Q: What is the target, and where does the binder sit?

A: It is a PD-(D/E)XK endonuclease-like domain-containing protein. An antibody Fv covers a site made of helices, strands and adjoining loops. The structures and binding effects described here are computed predictions, not measurements.

Q: These are the starting sequences.

Target: MSIRHNCESSGCYIKKQTPDWGFLDNSFSGKIKISDMDGMVEANGHLLILEWKREGVAISDGQRIMFEKITTNSRITVYVIFGDPEYSIPKHIKIYKDGVIVNDKECAAENLKNYCTYWEKSVRELITDN

Antibody: VH: QVQLVQSGAEVVKPGASVKVSCKASGYTFILSFIHWVRQAPGQGLEWIGSIDAVNGNSNYAQKFQGRATLTVDTSISTAYMELSRLRSDDTAVYYCTRTRFLFYLLMDVWGKGTTVTVSS VL: DIVMTQTPLSLSVTPGQPASISCKSSQSLLRGEGQSTLSWYLQKPGQSPQSLIYKASNRASGVPDRFSGSGSGTDFTLKISRVEAEDVGVYYCGQATNLLRTFGSGTKVEIK

Structure prediction before any mutation:
């Protein structure tokens, strides 16, 4: 169970729980900078990355390239969830796996739960089947 | 043994609809996509669409939008393809094939095909 | 739609000799730097298609090593180093770069 703290807004949550990584900006070449990650789940050596976007906000070109790269030849799956992250109301999902979008569809909370539950089952059964 | 078993041959009249089934066995059906591919006599392969078995979300080639309907019944591990307003050039063998959720790029199991003949 | 163009349309090959099939796409299939979402399929006479190659060069399980795929972006090649009688059939390339899949027109391989 995840218990939300006594924050009434995302600004309060960020201020209390998110470190300021700015001191590391010059540690990477080019335009590489530390990014926030909204959520992640590990099961059986696989990683599911969960990224929220507000409805109508497009995935930036930089994020798209990153999602394509990190899901290529890897144990990483990305769910980009569009909706209202403040109230946890998903509306749409894009799923990246194998360097491509494999789903791009309306997604209510029940659908997202199914994708998460069966992602975990997939990573456990795939290794067993191998 | 992973298998996709398709329904039998169909002979239908122009203007009618046909519904082809594809029953999966030997693996956990809900962890896959089912794709439908057809092949007219003497012709190449033509992708119709796909459906995820998790939530029933489907995608269609533009040519089949509005005519093809893909569905799943997870209680019996079965996918369906329905094609409406049939024409003689819809005469083809219709295949189902799967991709796994974690290996989306590989169509690793194919059904034997269902021959649909559209004749007056 | 991404158009896939195969050449040649047919090949007649003496047993034991190599064969080469070209596939070109109307758009780049490159995703995630260094990966191309191109597959090769074989349909033997009277059979369903079967997967041979995925991600341009990865052999599917059980596929003999005389089959190899190469290429990137828009230009791809399937090679059979020594054609055998069981290799007869129609070879298709296909792409999975977006939510929509498309196939090439096919290359028929026959034994002389």
């Amino acid at each position: 169970m995840s218990i939300r703290h006594n924050c009434e807004s995302s600004g309060c949550y960020i201020k209390k729980q998110t470190p300021d990584w700015g001191f590391l900006d010059n540690s990477f070449s080019g335009k590489i900078k530390i990014s926030d990650m909204d959520g992640m789940v590990e099961a059986n050596g696989h990683l599911l990355i969960l990224e929220w976007k507000r409805e109508g906000v497009a995935i930036s070109d930089g994020q798209r390239i990153m999602f394509e790269k990190i899901t290529t030849n890897s144990r990483i799956t990305v769910y980009v969830i569009f909706g209202d992250p403040e109230y946890s109301i998903p509306k749409h999902i894009k799923i990246y796996k194998d360097g491509v979008i494999v789903n791009d569809k309306e997604c209510a909370a029940e659908n997202l739960k199914n994708y998460c539950t069966y992602w975990e089952k997939s990573v456990r059964e795939l290794i067993t089947d191998n | 043994q992973v298998q996709l078993v398709q329904s039998g041959a169909e002979v239908v009249k122009p203007g009618a609809s046909v519904k082809v089934s594809c029953k999966a066995s030997g693996y956990t059906f809900i962890l896959s996509f089912i794709h439908w591919v057809r092949q007219a006599p003497g012709q190449g392969l033509e992708w119709i669409g796909s459906i995820d078995a998790v939530n029933g979300n489907s995608n269609y080639a533009q040519k089949f939008q509005g005519r093809a309907t893909l569905t799943v019944d997870t209680s019996i591990s079965t996918a369906y393809m329905e094609l409406s307003r049939l024409r003689s050039d819809d005469t083809a063998v219709y295949y189902c094939t799967r991709t796994r959720f974690l290996f989306y790029l590989l169509m690793d199991v194919w059904g034997k095909g269902t021959t649909v003949t559209v004749s007056s | 739609d991404i158009v896939m163009t195969q050449t040649p349309l047919s090949l007649s090959v003496t047993p034991g000799q190599p064969a080469s099939i070209s596939c070109k796409s109307s758009q780049s299939l490159l995703r995630g730097e260094g990966q191309s979402t191109l597959s090769w399929y074989l349909q033997k006479p009277g059979q369903s298609p079967q997967s041979l190659i995925y991600k341009a060069s990865n052999r599917a399980s059980g596929v003999p090593d005389r089959f190899s795929g190469s290429g990137s972006g828009t230009d791809f090649t399937l090679k059979i180093s020594r054609v055998e009688a069981e290799d007869v059939g129609v070879y298709y390339c296909g792409q999975a770069t977006n939510l929509l899949r498309t196939f090439g027109s096919g290359t028929k391989v026959e034994i002389k």

How are residues identified?

A: Numbering is sequential along each chain. Antibody residues are marked heavy or light; unmarked residues are the target's. Each candidate is compared with the working design, the best so far.

Q: Heavy Leu102 packs against Ser122, Val123 and Leu126, while light Gln35 touches Thr72 and hydrogen-bonds to the Asp98 backbone. How does heavy L102I + light Q35K look?

A: Very poor; predicted binding deteriorates sharply. No reliable pose emerges, so contacts cannot show which replacement is responsible.

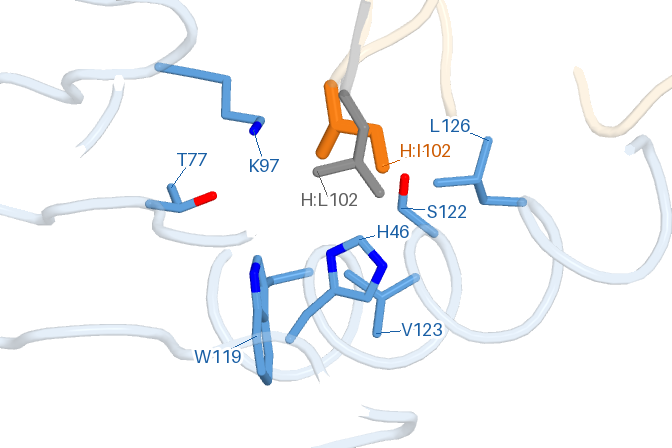
Heavy L102I near Ser122, Val123 and Leu126, with the old side chain gray, the new one orange and target residues blue. In every panel, a dashed line is a polar contact in that particular model; only those that persist from model to model count as bonds in the text.

Q: Heavy Ile30 rests on Tyr118, and heavy Asp52 hydrogen-bonds to Asn103 and Tyr115. Is heavy I30P + D52E stronger or weaker?

A: Stronger in the prediction, and it becomes the working design. Both keep their partners. Proline may stiffen the loop, or the longer glutamate may reach more comfortably.

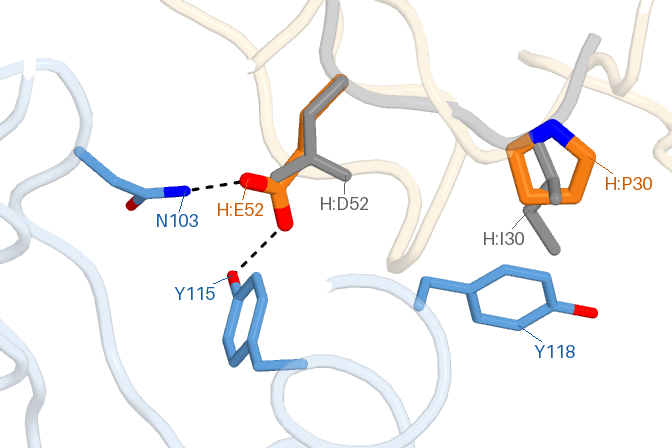
Heavy I30P + D52E with Asn103, Tyr115 and Tyr118.

Q: I only have budget for improvements. Does heavy P30I + S58T qualify, given that heavy Pro30 contacts Tyr118 and the heavy Ser58 backbone bonds to Lys105?

A: It doesn't; predicted binding goes down. Both contacts survive, though heavy Phe33 leaves Val102. Proline's rigidity may matter, but the threonine could also be responsible.

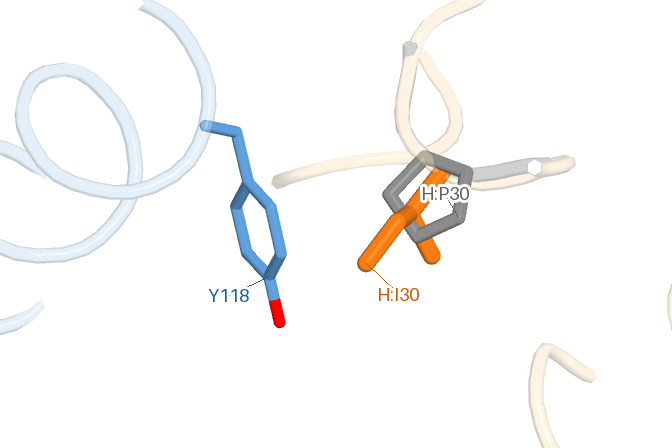
Heavy P30I beside Tyr118.

Q: Heavy Gly26 has no steady partner, and heavy Tyr27 grazes Asp129. Does heavy G26R + Y27L improve on the working design?

A: No, modelled binding declines. Neither new residue engages the target. Losing a flexible glycine and an aromatic ring may disturb the loop's shape.

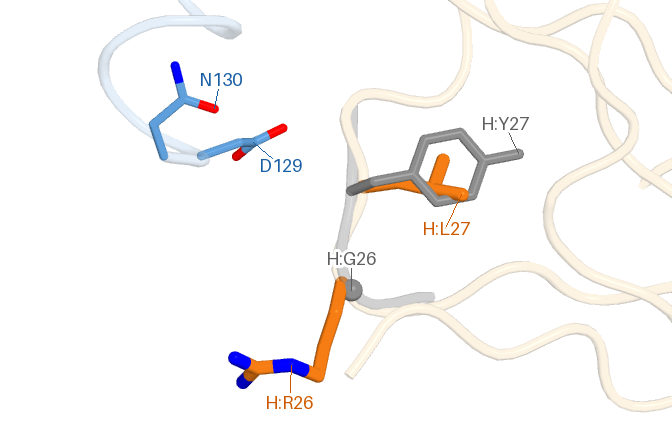
Heavy G26R + Y27L near Asp129 and Asn130.

Q: The light Gly32 backbone bonds to Glu68, and light Gln35 bridges Thr72 and Asp98. How does light G32S + Q35S look?

A: Poor; computed binding deteriorates. Light Ser32 adds a Glu68 hydrogen bond and touches Ile65, but light Ser35 seems too short to reach Asp98. Light Lys55 also loses its salt bridge to Asp98.

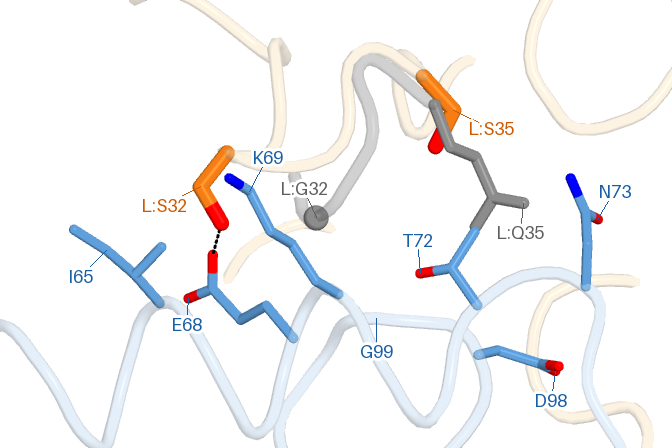
Light G32S + Q35S with Ile65, Glu68, Thr72 and Asp98.

Q: Heavy Phe33 contacts Val102, heavy Asn59 brushes Lys105, and light Leu99 lies across Ile101, Val102 and Asn103. Is heavy F33D + N59P + light L99A stronger or weaker?

A: Weaker, as predicted. All three lose contact and the pose shifts. Removing two hydrophobic side chains probably loosens the hold on this strand, despite a new salt bridge from heavy Glu52 to Lys105.

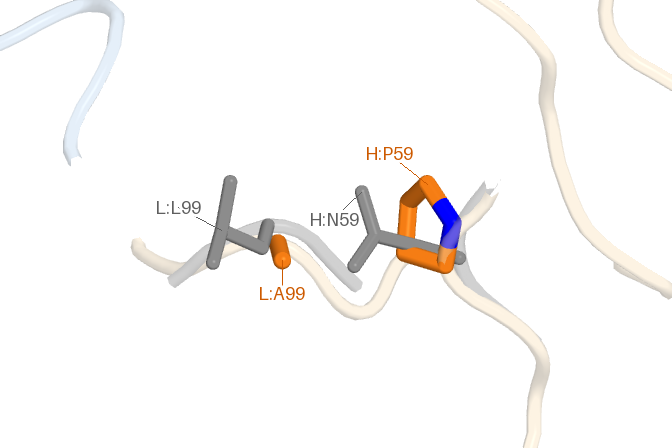
Heavy N59P + light L99A, with the old binder laid onto the new pose and no target residue close enough to draw.

Q: Heavy Leu31 lies against Tyr118, Lys121 and Ser122, on the same helix as heavy Leu102. Does heavy L31F + L102F make my budget?

A: It doesn't; expected binding drops steeply. Heavy Phe31 loses Ser122, and heavy Phe102 trades Val123 and Leu126 for Thr77, Lys97 and Trp119. The rings may be too bulky to sit as the leucines do.

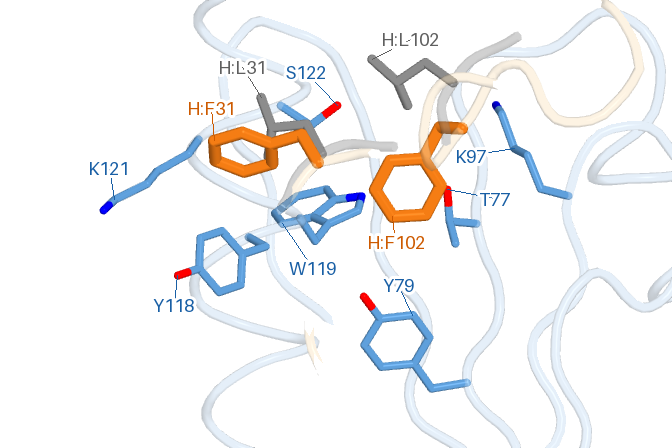
Heavy L31F + L102F with Thr77, Lys97, Tyr118, Trp119 and Ser122.

Q: Heavy Gly26 is free, heavy Leu31 meets that helix, heavy Phe33 meets Val102, and heavy Arg100 pairs with Asp129. Does heavy G26Y + L31M + F33M + R100K improve binding?

A: No, predicted binding declines. The tyrosine finds no partner, heavy Met31 adds Glu125, and the lysine keeps the salt bridge. Heavy Met33 only skims Val102, and heavy Tyr104 loses its backbone bond to Asp98. Those losses may outweigh the gain.

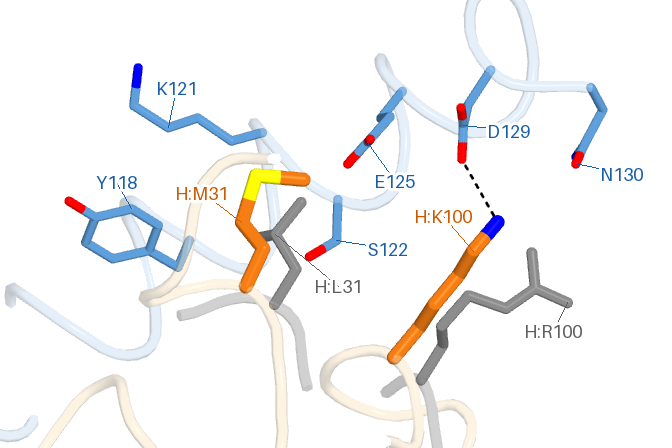
Heavy L31M + R100K with Tyr118, Lys121, Ser122, Glu125 and Asp129.

Q: Heavy Phe101 contacts Thr77 and Ile95; heavy Tyr104 covers Val100 and Val102 and bonds to Asp98. Light Thr37 grazes Val100, and light Asn98 is free. How does heavy F101V + Y104V + light T37I + N98D look?

A: Promising; modelled binding improves, and all four are carried forward. Heavy Val104 keeps the backbone bond and nestles against Lys97, Asp98 and Val102, while light Ile37 takes over Val100. Heavy Val101 and light Asp98 make only glancing contact. Compact hydrophobic groups may fit better here, though no single replacement can be credited.

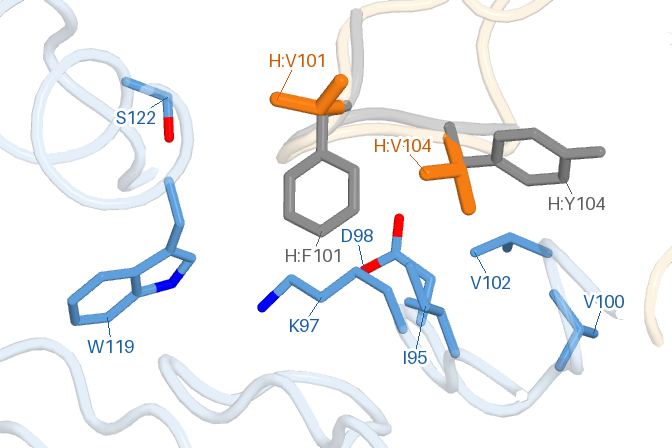
Heavy F101V + Y104V with Ile95, Lys97, Asp98, Val100 and Val102.

Q: Heavy Pro30 and Ser58 still meet Tyr118 and Lys105, and light Thr97 and Asp98 brush Val100 and Ile101. Is heavy P30V + S58G + light T97V + D98E stronger or weaker?

A: Weaker, by prediction. Only the faint Ile101 contact disappears, which explains little. Losing proline while adding glycine may make the loops too mobile.

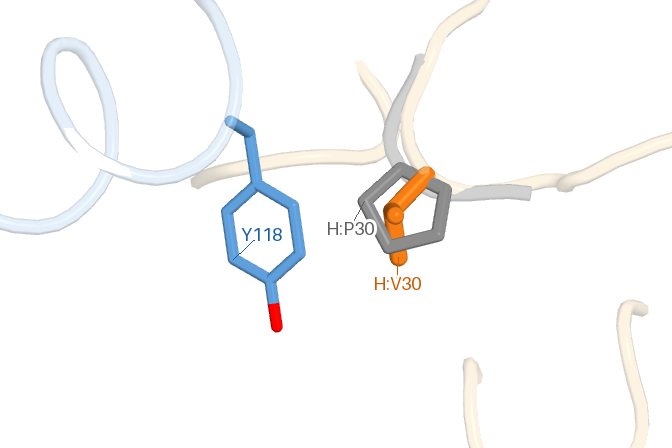
Heavy P30V beside Tyr118.

Q: Heavy Asn59 skims Lys105, and light Leu99 spans Ile101 to Asn103. Does heavy N59A + light L99V qualify for my budget?

A: It doesn't; computed binding goes down. The alanine still skims Lys105, but the valine reaches only Val102, suggesting that leucine's length matters.

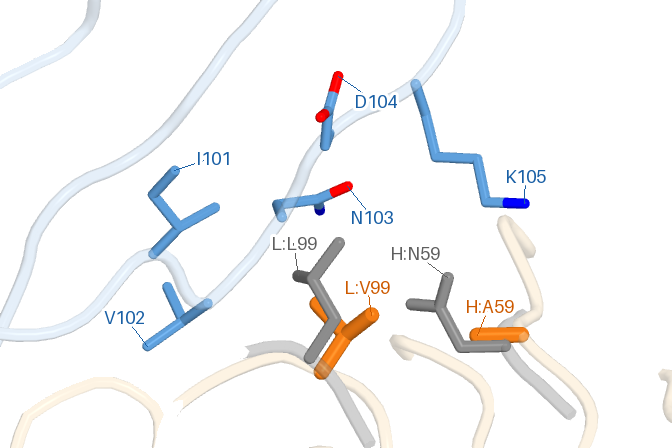
Heavy N59A + light L99V with Ile101, Val102, Asn103 and Lys105.

Q: Heavy Thr28 touches Lys121 and bonds to Glu125, heavy Phe33 now grazes Val102, heavy Leu102 contacts Ser122 and Val123, and light Leu99 covers its strand. Does heavy T28A + F33K + L102I + light L99E improve binding?

A: No, predicted binding declines severely. The alanine loses both partners, while the isoleucine adds Leu126. The lysine bonds to the Val102 backbone, and the glutamate leaves Ile101 but bonds to Asp104 and pairs with Lys105. These bonds may not repay the cost of partly burying charges.

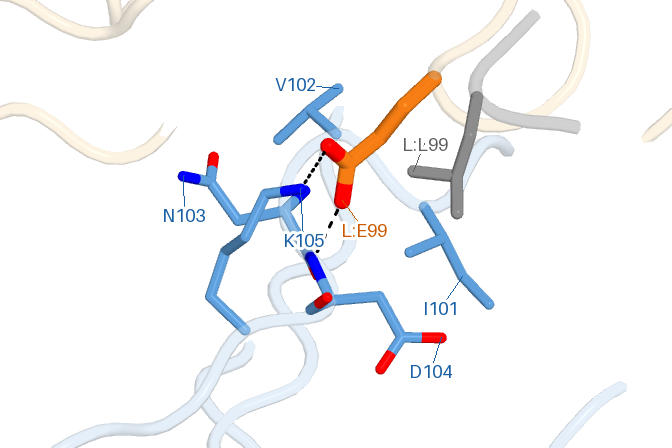
Light L99E with Ile101, Val102, Asn103, Asp104 and Lys105.

Q: Heavy Leu105 rests on Asp98 and Val100, with heavy Leu102 and light Leu99 placed as before. How does heavy L102I + L105F + light L99K look?

A: Very poor; expected binding falls sharply. The phenylalanine keeps its partners, but the isoleucine contacts only Leu126, the lysine just brushes Ile101 and Asp104, and heavy Val104 leaves Asp98. Packing appears to weaken on helix and strand together.

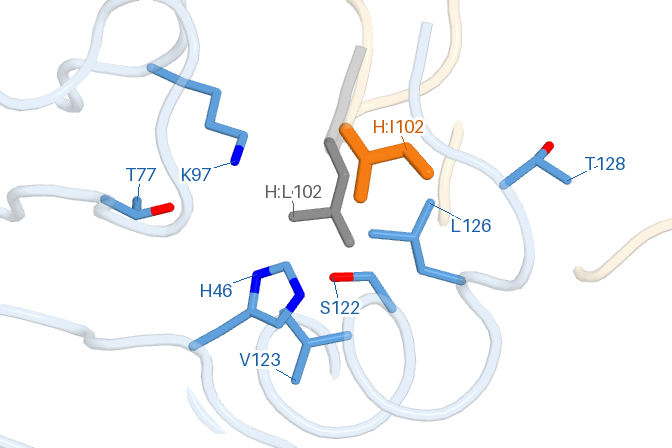
Heavy L102I with Ser122, Val123 and Leu126.

Q: Light Gly32 bonds to Glu68 through its backbone, and light Asp98 grazes Ile101. Is light G32T + D98F stronger or weaker?

A: Much weaker in the model. The threonine packs against Ile65, Glu68 and Lys69 and bonds to Glu68, but the phenylalanine finds no partner, and light Leu99 loses Ile101 and Asn103. That disturbance may be the cost, or the loop may need its glycine.

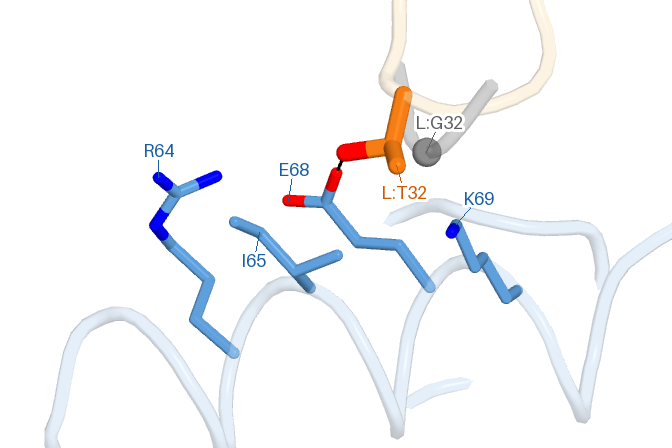
Light G32T with Ile65, Glu68 and Lys69.

Q: Heavy Val54 contacts Asn114, Tyr115 and Tyr118, heavy Asn55 bonds to Asn111 and Asn114, and light Lys55 bonds to Asn73. Does heavy V54L + N55E + light K55S earn a place in my budget?

A: It does; predicted binding goes up, and it becomes the working design. The leucine keeps its partners, the glutamate bonds to both asparagine side chains, and the serine makes no contact. Heavy Asn57 switches its hydrogen bond from Tyr115 to Asn103. Longer side chains may fit this helix better, but the contacts don't clearly explain the gain.

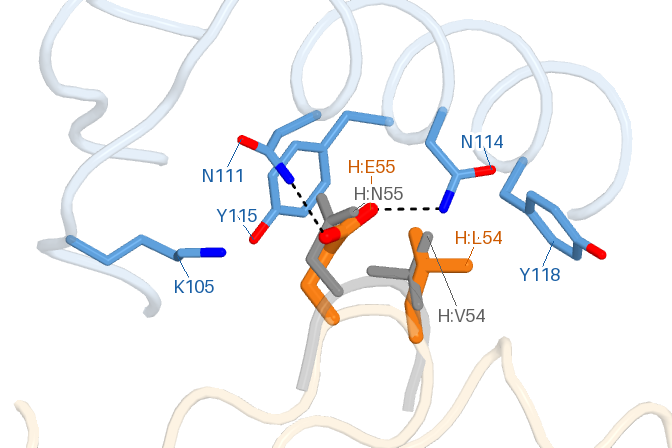
Heavy V54L + N55E with Asn111, Asn114, Tyr115 and Tyr118.

Q: Heavy Glu55 holds those asparagines, heavy Asn57 contacts Asn103 and Lys105, and heavy Leu102 covers Ser122, Val123 and Leu126. Does heavy E55G + N57K + L102R improve binding?

A: No, modelled binding declines greatly. The glycine trades both asparagines for a backbone bond to Lys105, and the lysine loses Asn103 while lying against like-charged Lys105. The arginine swaps packing for hydrogen bonds to Lys97 and Glu125, probably poor compensation.

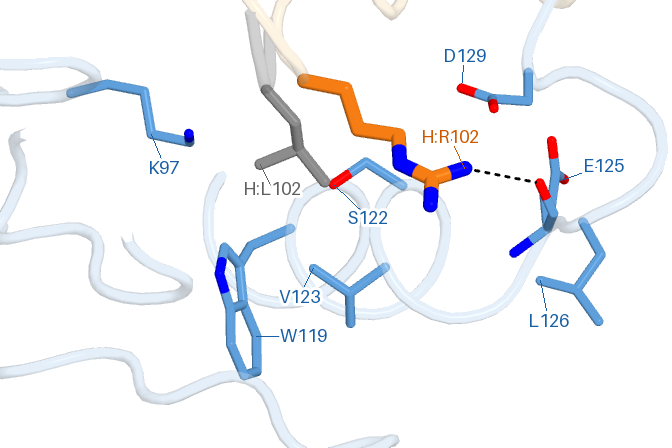
Heavy L102R with Lys97, Ser122, Val123, Glu125 and Leu126.

Q: Which design is best overall?

A: The one carrying heavy I30P + D52E + V54L + N55E + F101V + Y104V and light T37I + K55S + N98D. It is predicted to bind far better than the start, with a confidently modelled interface.

Final antibody: VH: QVQLVQSGAEVVKPGASVKVSCKASGYTFPLSFIHWVRQAPGQGLEWIGSIEALEGNSNYAQKFQGRATLTVDTSISTAYMELSRLRSDDTAVYYCTRTRVLFVLLMDVWGKGTTVTVSS VL: DIVMTQTPLSLSVTPGQPASISCKSSQSLLRGEGQSILSWYLQKPGQSPQSLIYSASNRASGVPDRFSGSGSGTDFTLKISRVEAEDVGVYYCGQATDLLRTFGSGTKVEIK

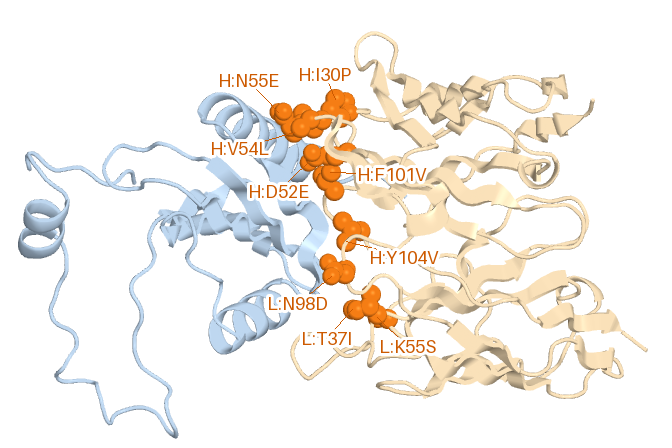
The final complex, with the target pale blue, the binder pale orange and changed side chains as orange spheres.

Q: What does this target want from a binder?

A: The predictions favor aliphatic packing bordered by polar contacts. Along the helix, that means heavy Pro30 and leucines at heavy 31, 54 and 102, covering Tyr118, Ser122 and their neighbors. Across Val100 to Asn103, it means heavy Val104, light Ile37 and light Leu99.

Around these, they favor heavy Glu52 and Glu55 accepting hydrogen bonds from Asn103, Tyr115, Asn111 and Asn114. Heavy Thr28 holds Glu125, heavy Arg100 pairs with Asp129, and light Gly32, Glu33 and Gln35 meet Glu68, Lys69 and Thr72.

They disfavor isoleucine, phenylalanine or arginine at heavy 102, shorter or charged residues at light 99, and replacing light Gly32. Since replacements always come in groups, these preferences are inferences, and extra contacts alone do not ensure better predicted binding.